# Side-chain replacements in a minibinder against a DUF86 protein

The starting design was a 73-residue minibinder that laid two helices across a mostly helical surface of its target, a DUF86 domain-containing protein from Pseudomonadota.

Target sequence: MRSDRLYLADILDAITLIEHWLSASDEDRFLGNELLQSAVLQKLATIGEAAARLSEETKRASQDVPWKEIIGFRNTAVHAYFSVDWRIVFVTAKDDLPALRFAVKRLLG

Starting design: MTAEEYVEKARREIERIIELHGKVILKIIREGREDGASPEEIAEEVENTLAFAKKSIRHALGWLDKALEALAQ

All structures and outcomes were computed rather than measured, so every verdict on binding was a prediction.

On the binder's first helix, Leu20, His21, Val24, Lys27 and Ile28 lined target Asn75, Thr76, His79 and Ala80. On the second, Phe52 sat among target Gly72, Phe73, Thr76 and Ile88, while Glu47, Lys55 and Arg58 formed salt bridges with target Lys68, Asp96 and Glu69, respectively. Below, residues belong to the binder unless marked as the target's.

## Step 1: valine 24 to alanine, histidine 59 to glutamine

With these replacements, the predicted verdict for binding was a large impairment. Val24 had rested against target His79, and His59 against target Val91. The variant could not be placed reliably, so lost packing on either helix was only a possible cause.

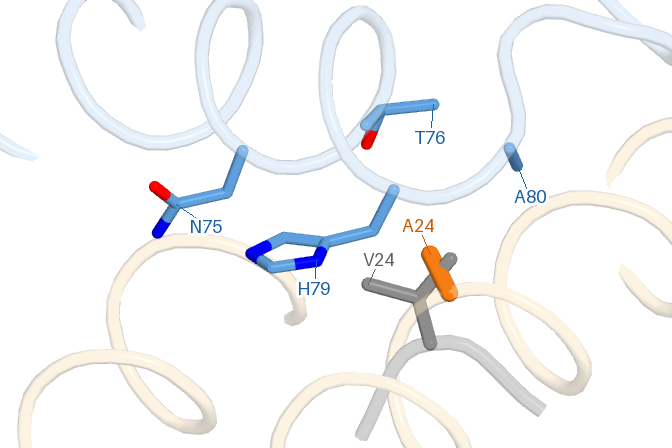
Valine 24 to alanine, with the old side chain gray, the new one orange, and target residues including Thr76 and His79 blue. Dashes in these pictures mark polar contacts in a single prediction; some don't hold up in repeat predictions, and the text doesn't count them.

## Step 2: valine 24 to asparagine, lysine 55 to tyrosine

Relative to the incumbent, still the starting design, this variant greatly reduced predicted binding. No dependable pose emerged. Tyrosine could not reproduce the salt bridge from Lys55 to target Asp96, and polar asparagine may have suited target His79 less well than valine.

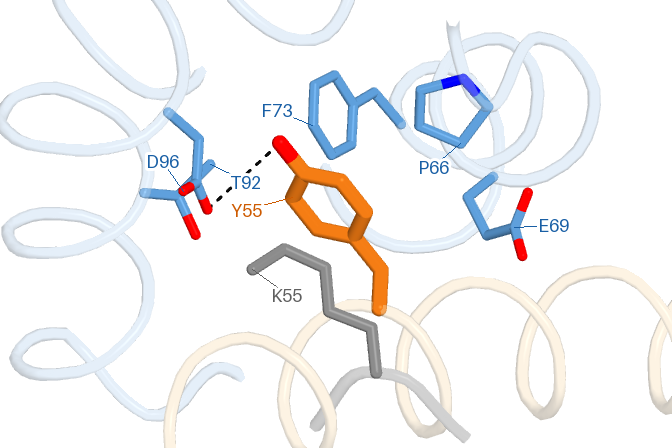
Lysine 55 to tyrosine, near target Glu69 and Asp96.

## Step 3: asparagine 48 to histidine, phenylalanine 52 to glutamate

The modelled grip of the His48/Glu52 variant loosened sharply, leaving its position uncertain. Asn48 had touched target Ile71, and Phe52 had covered the patch around target Gly72 and Phe73. Burying a carboxylate there would probably be costly, although histidine may have contributed.

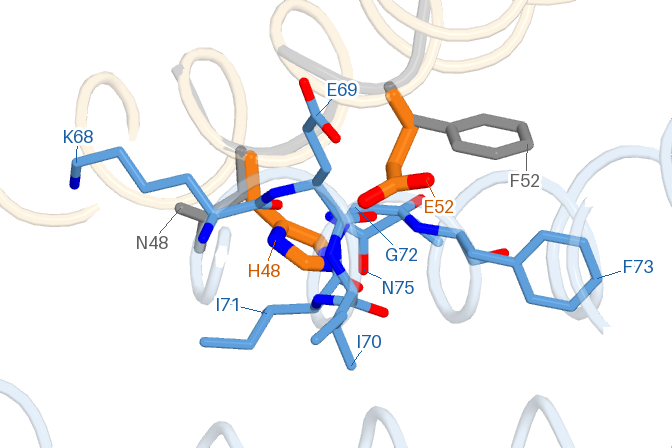
Phenylalanine 52 to glutamate and asparagine 48 to histidine, overlaid on the earlier pose near target Ile71, Gly72 and Phe73.

## Step 4: histidine 21 to serine, phenylalanine 52 to histidine

For this pair, the computed verdict was severe impairment, with no trustworthy pose. His21 had leaned on target Thr76 and hydrogen-bonded to it. Serine may have been too short to do likewise, while histidine offered a smaller, more polar ring than Phe52.

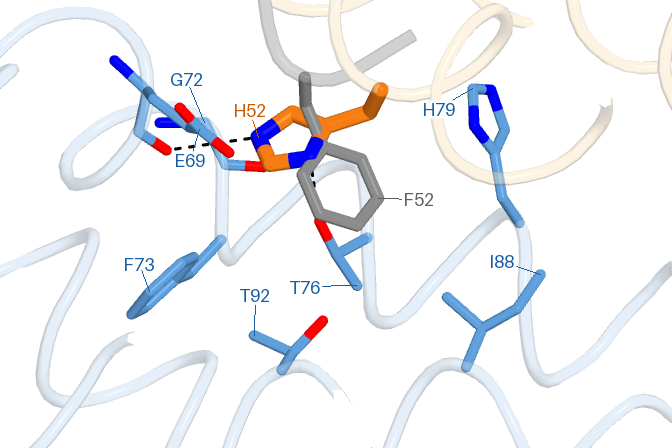
Phenylalanine 52 to histidine, among target Gly72, Phe73, Thr76 and Ile88.

## Step 5: glutamate 45 to asparagine, histidine 59 to phenylalanine

The Asn45/Phe59 variant improved predicted binding and became the incumbent. Asn45 kept one of glutamate's hydrogen bonds to target Asn75. Where His59 had reached only target Val91, Phe59 also met target Arg87 and Ile88. This broader nonpolar contact plausibly helped, though neither replacement was tested alone.

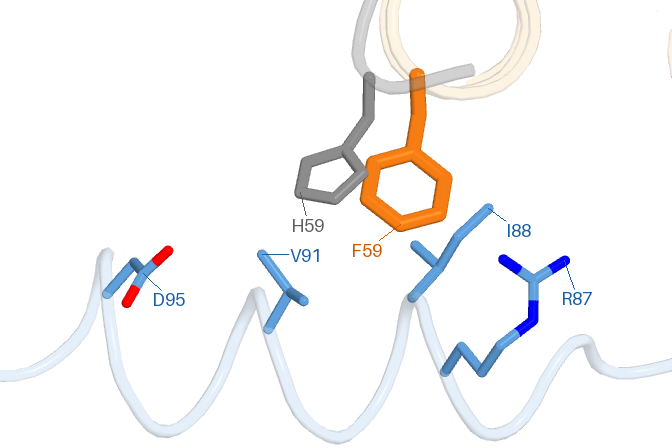
Histidine 59 to phenylalanine, beside target Arg87, Ile88 and Val91.

## Step 6: glutamate 13 to alanine, asparagine 48 to glutamine

The predicted grip of this variant loosened greatly. Ala13 removed a negative charge near target Asp85, and Gln48 reached target Lys68 as well as Ile71. Elsewhere, Ile17 and Ser56 met target Ile88, while Lys9 approached the like-charged target Arg87. These mostly favorable-looking changes did not explain the loss.

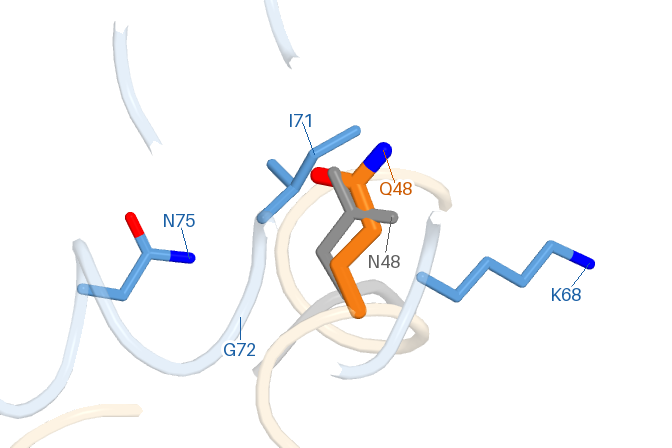
Asparagine 48 to glutamine, near target Lys68 and Ile71.

## Step 7: glutamate 13 to glutamine, alanine 51 to leucine

Once these were introduced, the prediction was a large impairment, without a credible pose. Glu13 had lain near target Asp85, and Ala51 against target Lys68 and Glu69. Leucine may have been too bulky, but both variants lacking Glu13 fared badly, so that residue could also have mattered.

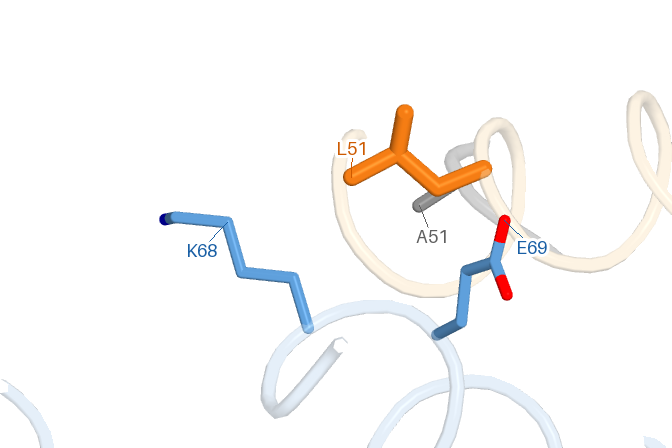
Alanine 51 to leucine, beside target Lys68 and Glu69.

## Step 8: serine 56 to leucine, phenylalanine 59 to histidine

The Leu56/His59 variant did essentially nothing to predicted binding and was not kept. Leu56 settled against target Ile88, which serine had only grazed, but His59 held no lasting contact and Phe52 lost touch with that isoleucine. Gains and losses may have cancelled.

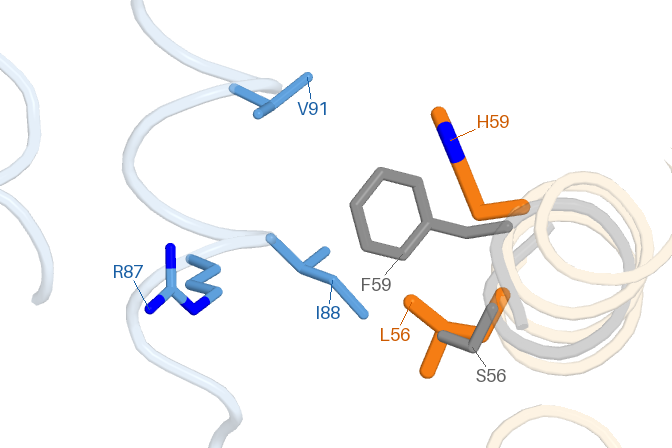
Phenylalanine 59 to histidine and serine 56 to leucine, near target Arg87, Ile88 and Val91.

## Step 9: leucine 20 to tyrosine, phenylalanine 59 to tyrosine

The computed grip of the double-tyrosine variant slackened greatly. Leu20 had fitted against target loop residues Ala80 and Ser83, and Phe59 against target Arg87, Ile88 and Val91. A large ring may have crowded the loop, but no reliable pose was available to check.

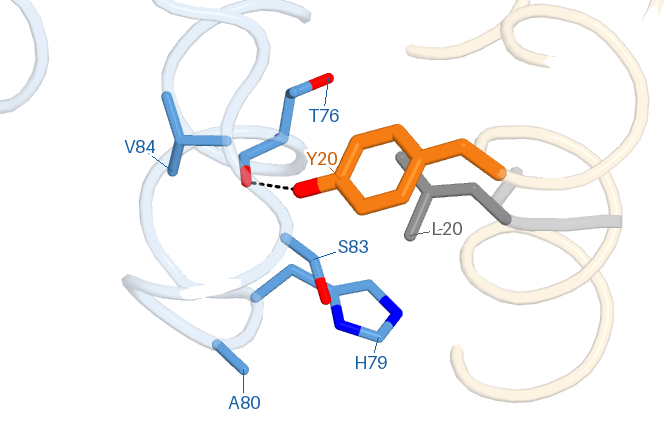
Leucine 20 to tyrosine, near target Ala80 and Ser83.

## Step 10: arginine 16 to glutamate, lysine 55 to glutamate

With both charges reversed, the predicted verdict was severe impairment, and the pose was unresolved. Arg16 had paired with target Asp85 and hydrogen-bonded to the backbone of target Ser83, while Lys55 had paired with target Asp96. Glutamates probably turned attraction into repulsion.

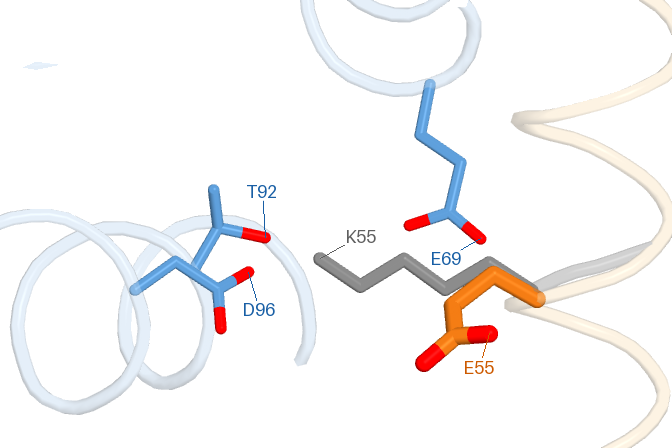
Lysine 55 to glutamate, overlaid on the earlier pose near target Glu69 and Asp96.

## Step 11: alanine 51 to glutamate, lysine 55 to phenylalanine

Against the incumbent, this variant sharply reduced expected binding and found no convincing placement. Both original residues had touched target Glu69. Adding an acid there, while removing the positive partner of target Asp96, probably suited this acidic patch poorly.

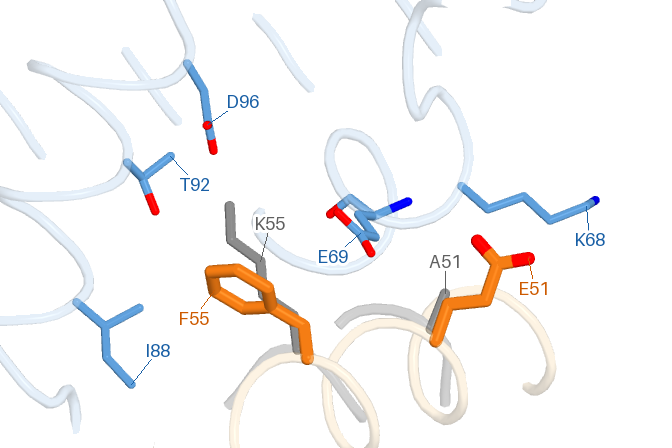
Lysine 55 to phenylalanine and alanine 51 to glutamate, overlaid on the earlier pose near target Lys68, Glu69 and Asp96.

## Step 12: phenylalanine 59 to tyrosine, alanine 60 to lysine

The modelled grip of the Tyr59/Lys60 variant tightened greatly, making it the incumbent. Ala60 had made no consistent contact, whereas Lys60 lay along target Ile88 and formed a salt bridge with target Asp85. Tyr59 kept target Ile88 and Val91 but left target Arg87.

Elsewhere, Ile28 and Glu31 gained contacts with target His79, while Arg16 lost its bond to target Ser83 and Glu47 its packing against target Lys68. Lysine's long nonpolar stem and charged tip offered a plausible explanation, though tyrosine's share was not separated.

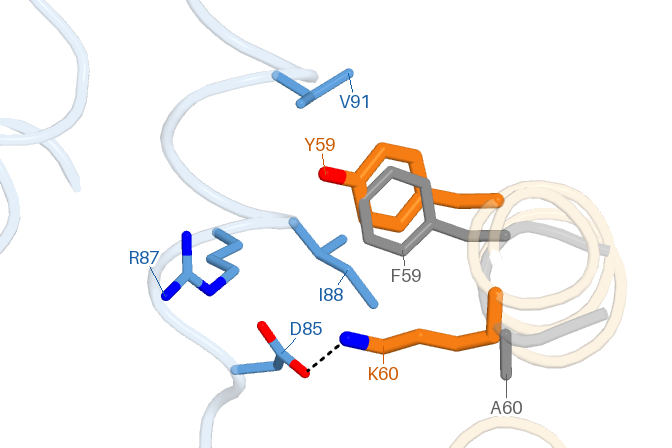
Phenylalanine 59 to tyrosine and alanine 60 to lysine, near target Asp85, Ile88 and Val91.

## Step 13: glutamate 47 to tryptophan, lysine 55 to asparagine

With these replacements, the computed verdict was a large impairment. Trp47 merely brushed target Lys68, formerly a salt-bridge partner, and Asn55 kept target Glu69 but lost target Asp96. The bridge from Arg58 to target Glu69 also went, as did the contacts of Ile28 and Glu31 with target His79. Lost charge pairing was a likely cause.

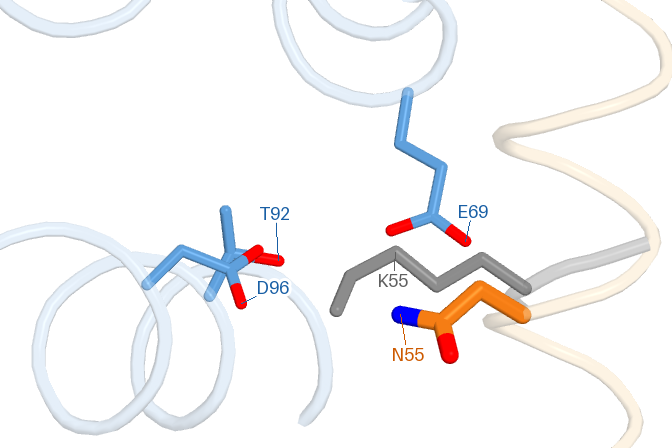
Lysine 55 to asparagine, near target Glu69 and Asp96.

## Step 14: isoleucine 28 to valine, tryptophan 63 to glutamate

The Val28/Glu63 variant improved predicted binding and became the incumbent. Val28 kept target Asn75 but released target His79, and neither residue at position 63 held a stable contact. Glu31 now rested on target His79 and formed a salt bridge with target Arg74. The smaller valine may have made room for it.

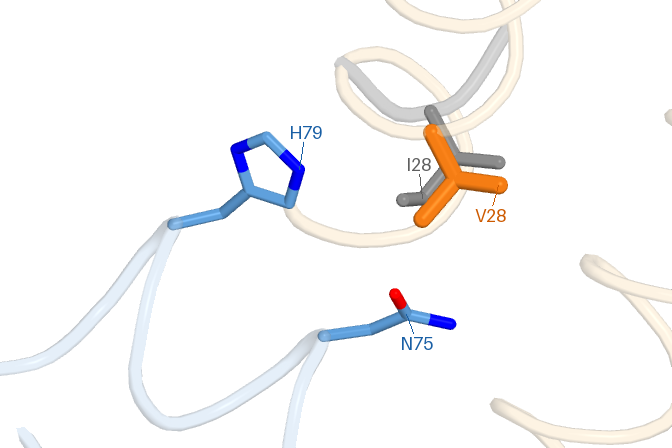
Isoleucine 28 to valine, beside target Asn75 and His79.

## Step 15: glutamate 31 to aspartate, asparagine 45 to histidine

The predicted grip of this variant loosened. Asp31 still hydrogen-bonded to target His79 but lost the packing there and the bridge to target Arg74, probably because it was one carbon shorter. His45 held target Asn75 through a backbone hydrogen bond instead, which may also have mattered.

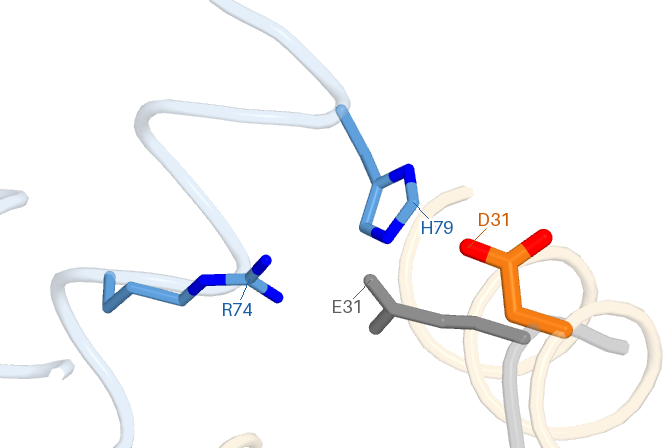
Glutamate 31 to aspartate, near target Arg74 and His79.

## Step 16: lysine 23 to glutamate, lysine 27 to glutamate

For these charge reversals, the predicted verdict was essentially no change, and the incumbent stayed. Position 23 had no regular partner before or after. Glu27 still touched target His79 but lacked lysine's hydrogen bond to its backbone, and Val24 slipped off that histidine. Those losses appeared tolerable.

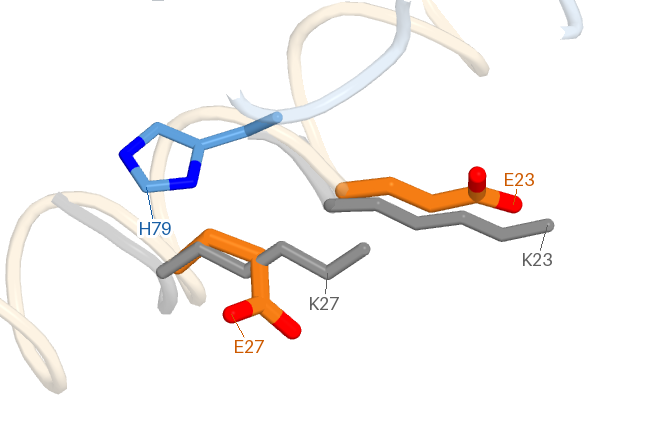
Lysines 27 and 23 to glutamate, with target His79.

## Step 17: leucine 20 to valine, glutamate 31 to phenylalanine

The Val20/Phe31 variant left computed binding about the same and was not adopted. Val20 kept target Ser83 but lost target Ala80. Phe31 lay against target His79 without glutamate's salt bridge or hydrogen bond. Ring packing, or the added contact of His21 with target Thr76, may have compensated.

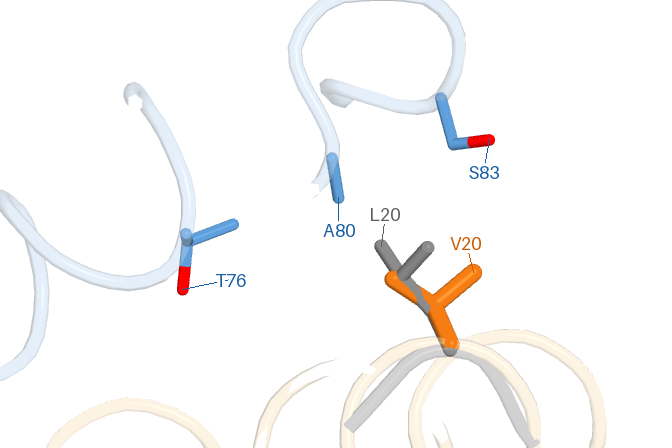
Leucine 20 to valine, near target Ala80 and Ser83.

## Step 18: valine 24 to glutamine, lysine 27 to glutamate

The modelled grip of the Gln24/Glu27 variant loosened greatly. Gln24 gained hydrogen bonds to target Thr76 but left target His79, whose backbone again lost its bond from position 27. Because Glu27 had been tolerated in step 16, suspicion fell on glutamine, perhaps too large and polar for this site.

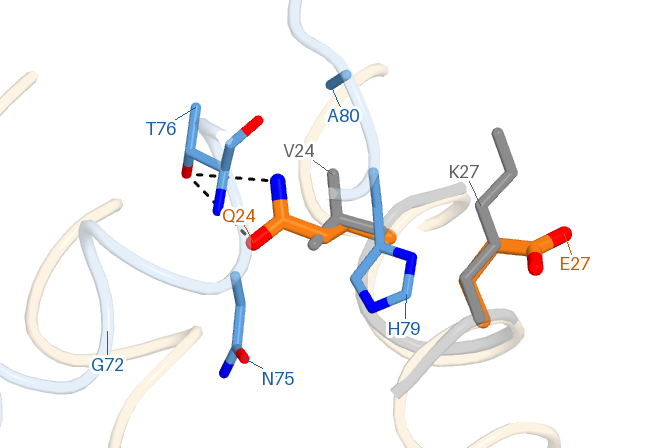
Valine 24 to glutamine and lysine 27 to glutamate, near target Asn75, Thr76 and His79.

## The final design and what the target favored

The best design came from step 14. It carried Val28, Asn45, Tyr59, Lys60 and Glu63, and was predicted to bind far better than the start.

Final design: MTAEEYVEKARREIERIIELHGKVILKVIREGREDGASPEEIAENVENTLAFAKKSIRYKLGELDKALEALAQ

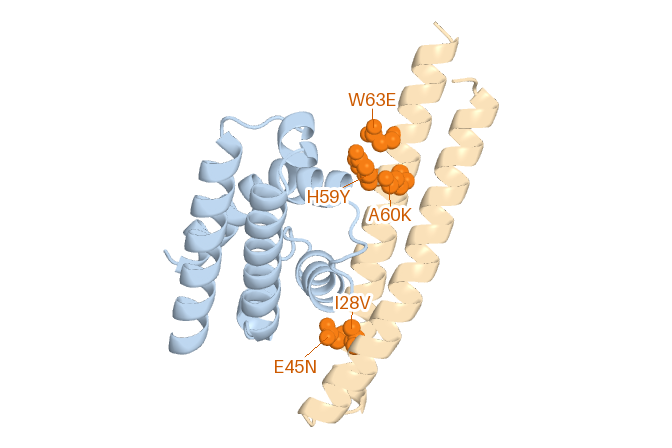
The final complex, with the target pale blue, the binder pale orange and side chains that differ from the start as orange spheres.

Because replacements came in pairs, preferences at single positions remained inferences. The predictions favored nonpolar packing from compact Val24 against target Asn75, Thr76 and His79, small Ala51 beside target Lys68 and Glu69, and Phe52 over target Gly72 and Phe73. Phenylalanine or tyrosine at position 59 suited target Ile88 and Val91.

Around these, they favored complementary charges with enough reach: Lys55 for target Asp96, Lys60 for target Asp85, and Glu47 for target Lys68. Glu31 suited target Arg74 and His79, though phenylalanine was tolerated there.

They disfavored polar residues at positions 24 and 52, larger ones at 51, and every variant that gave up Lys55. Extra hydrogen bonds or contacts alone did not ensure better predicted binding.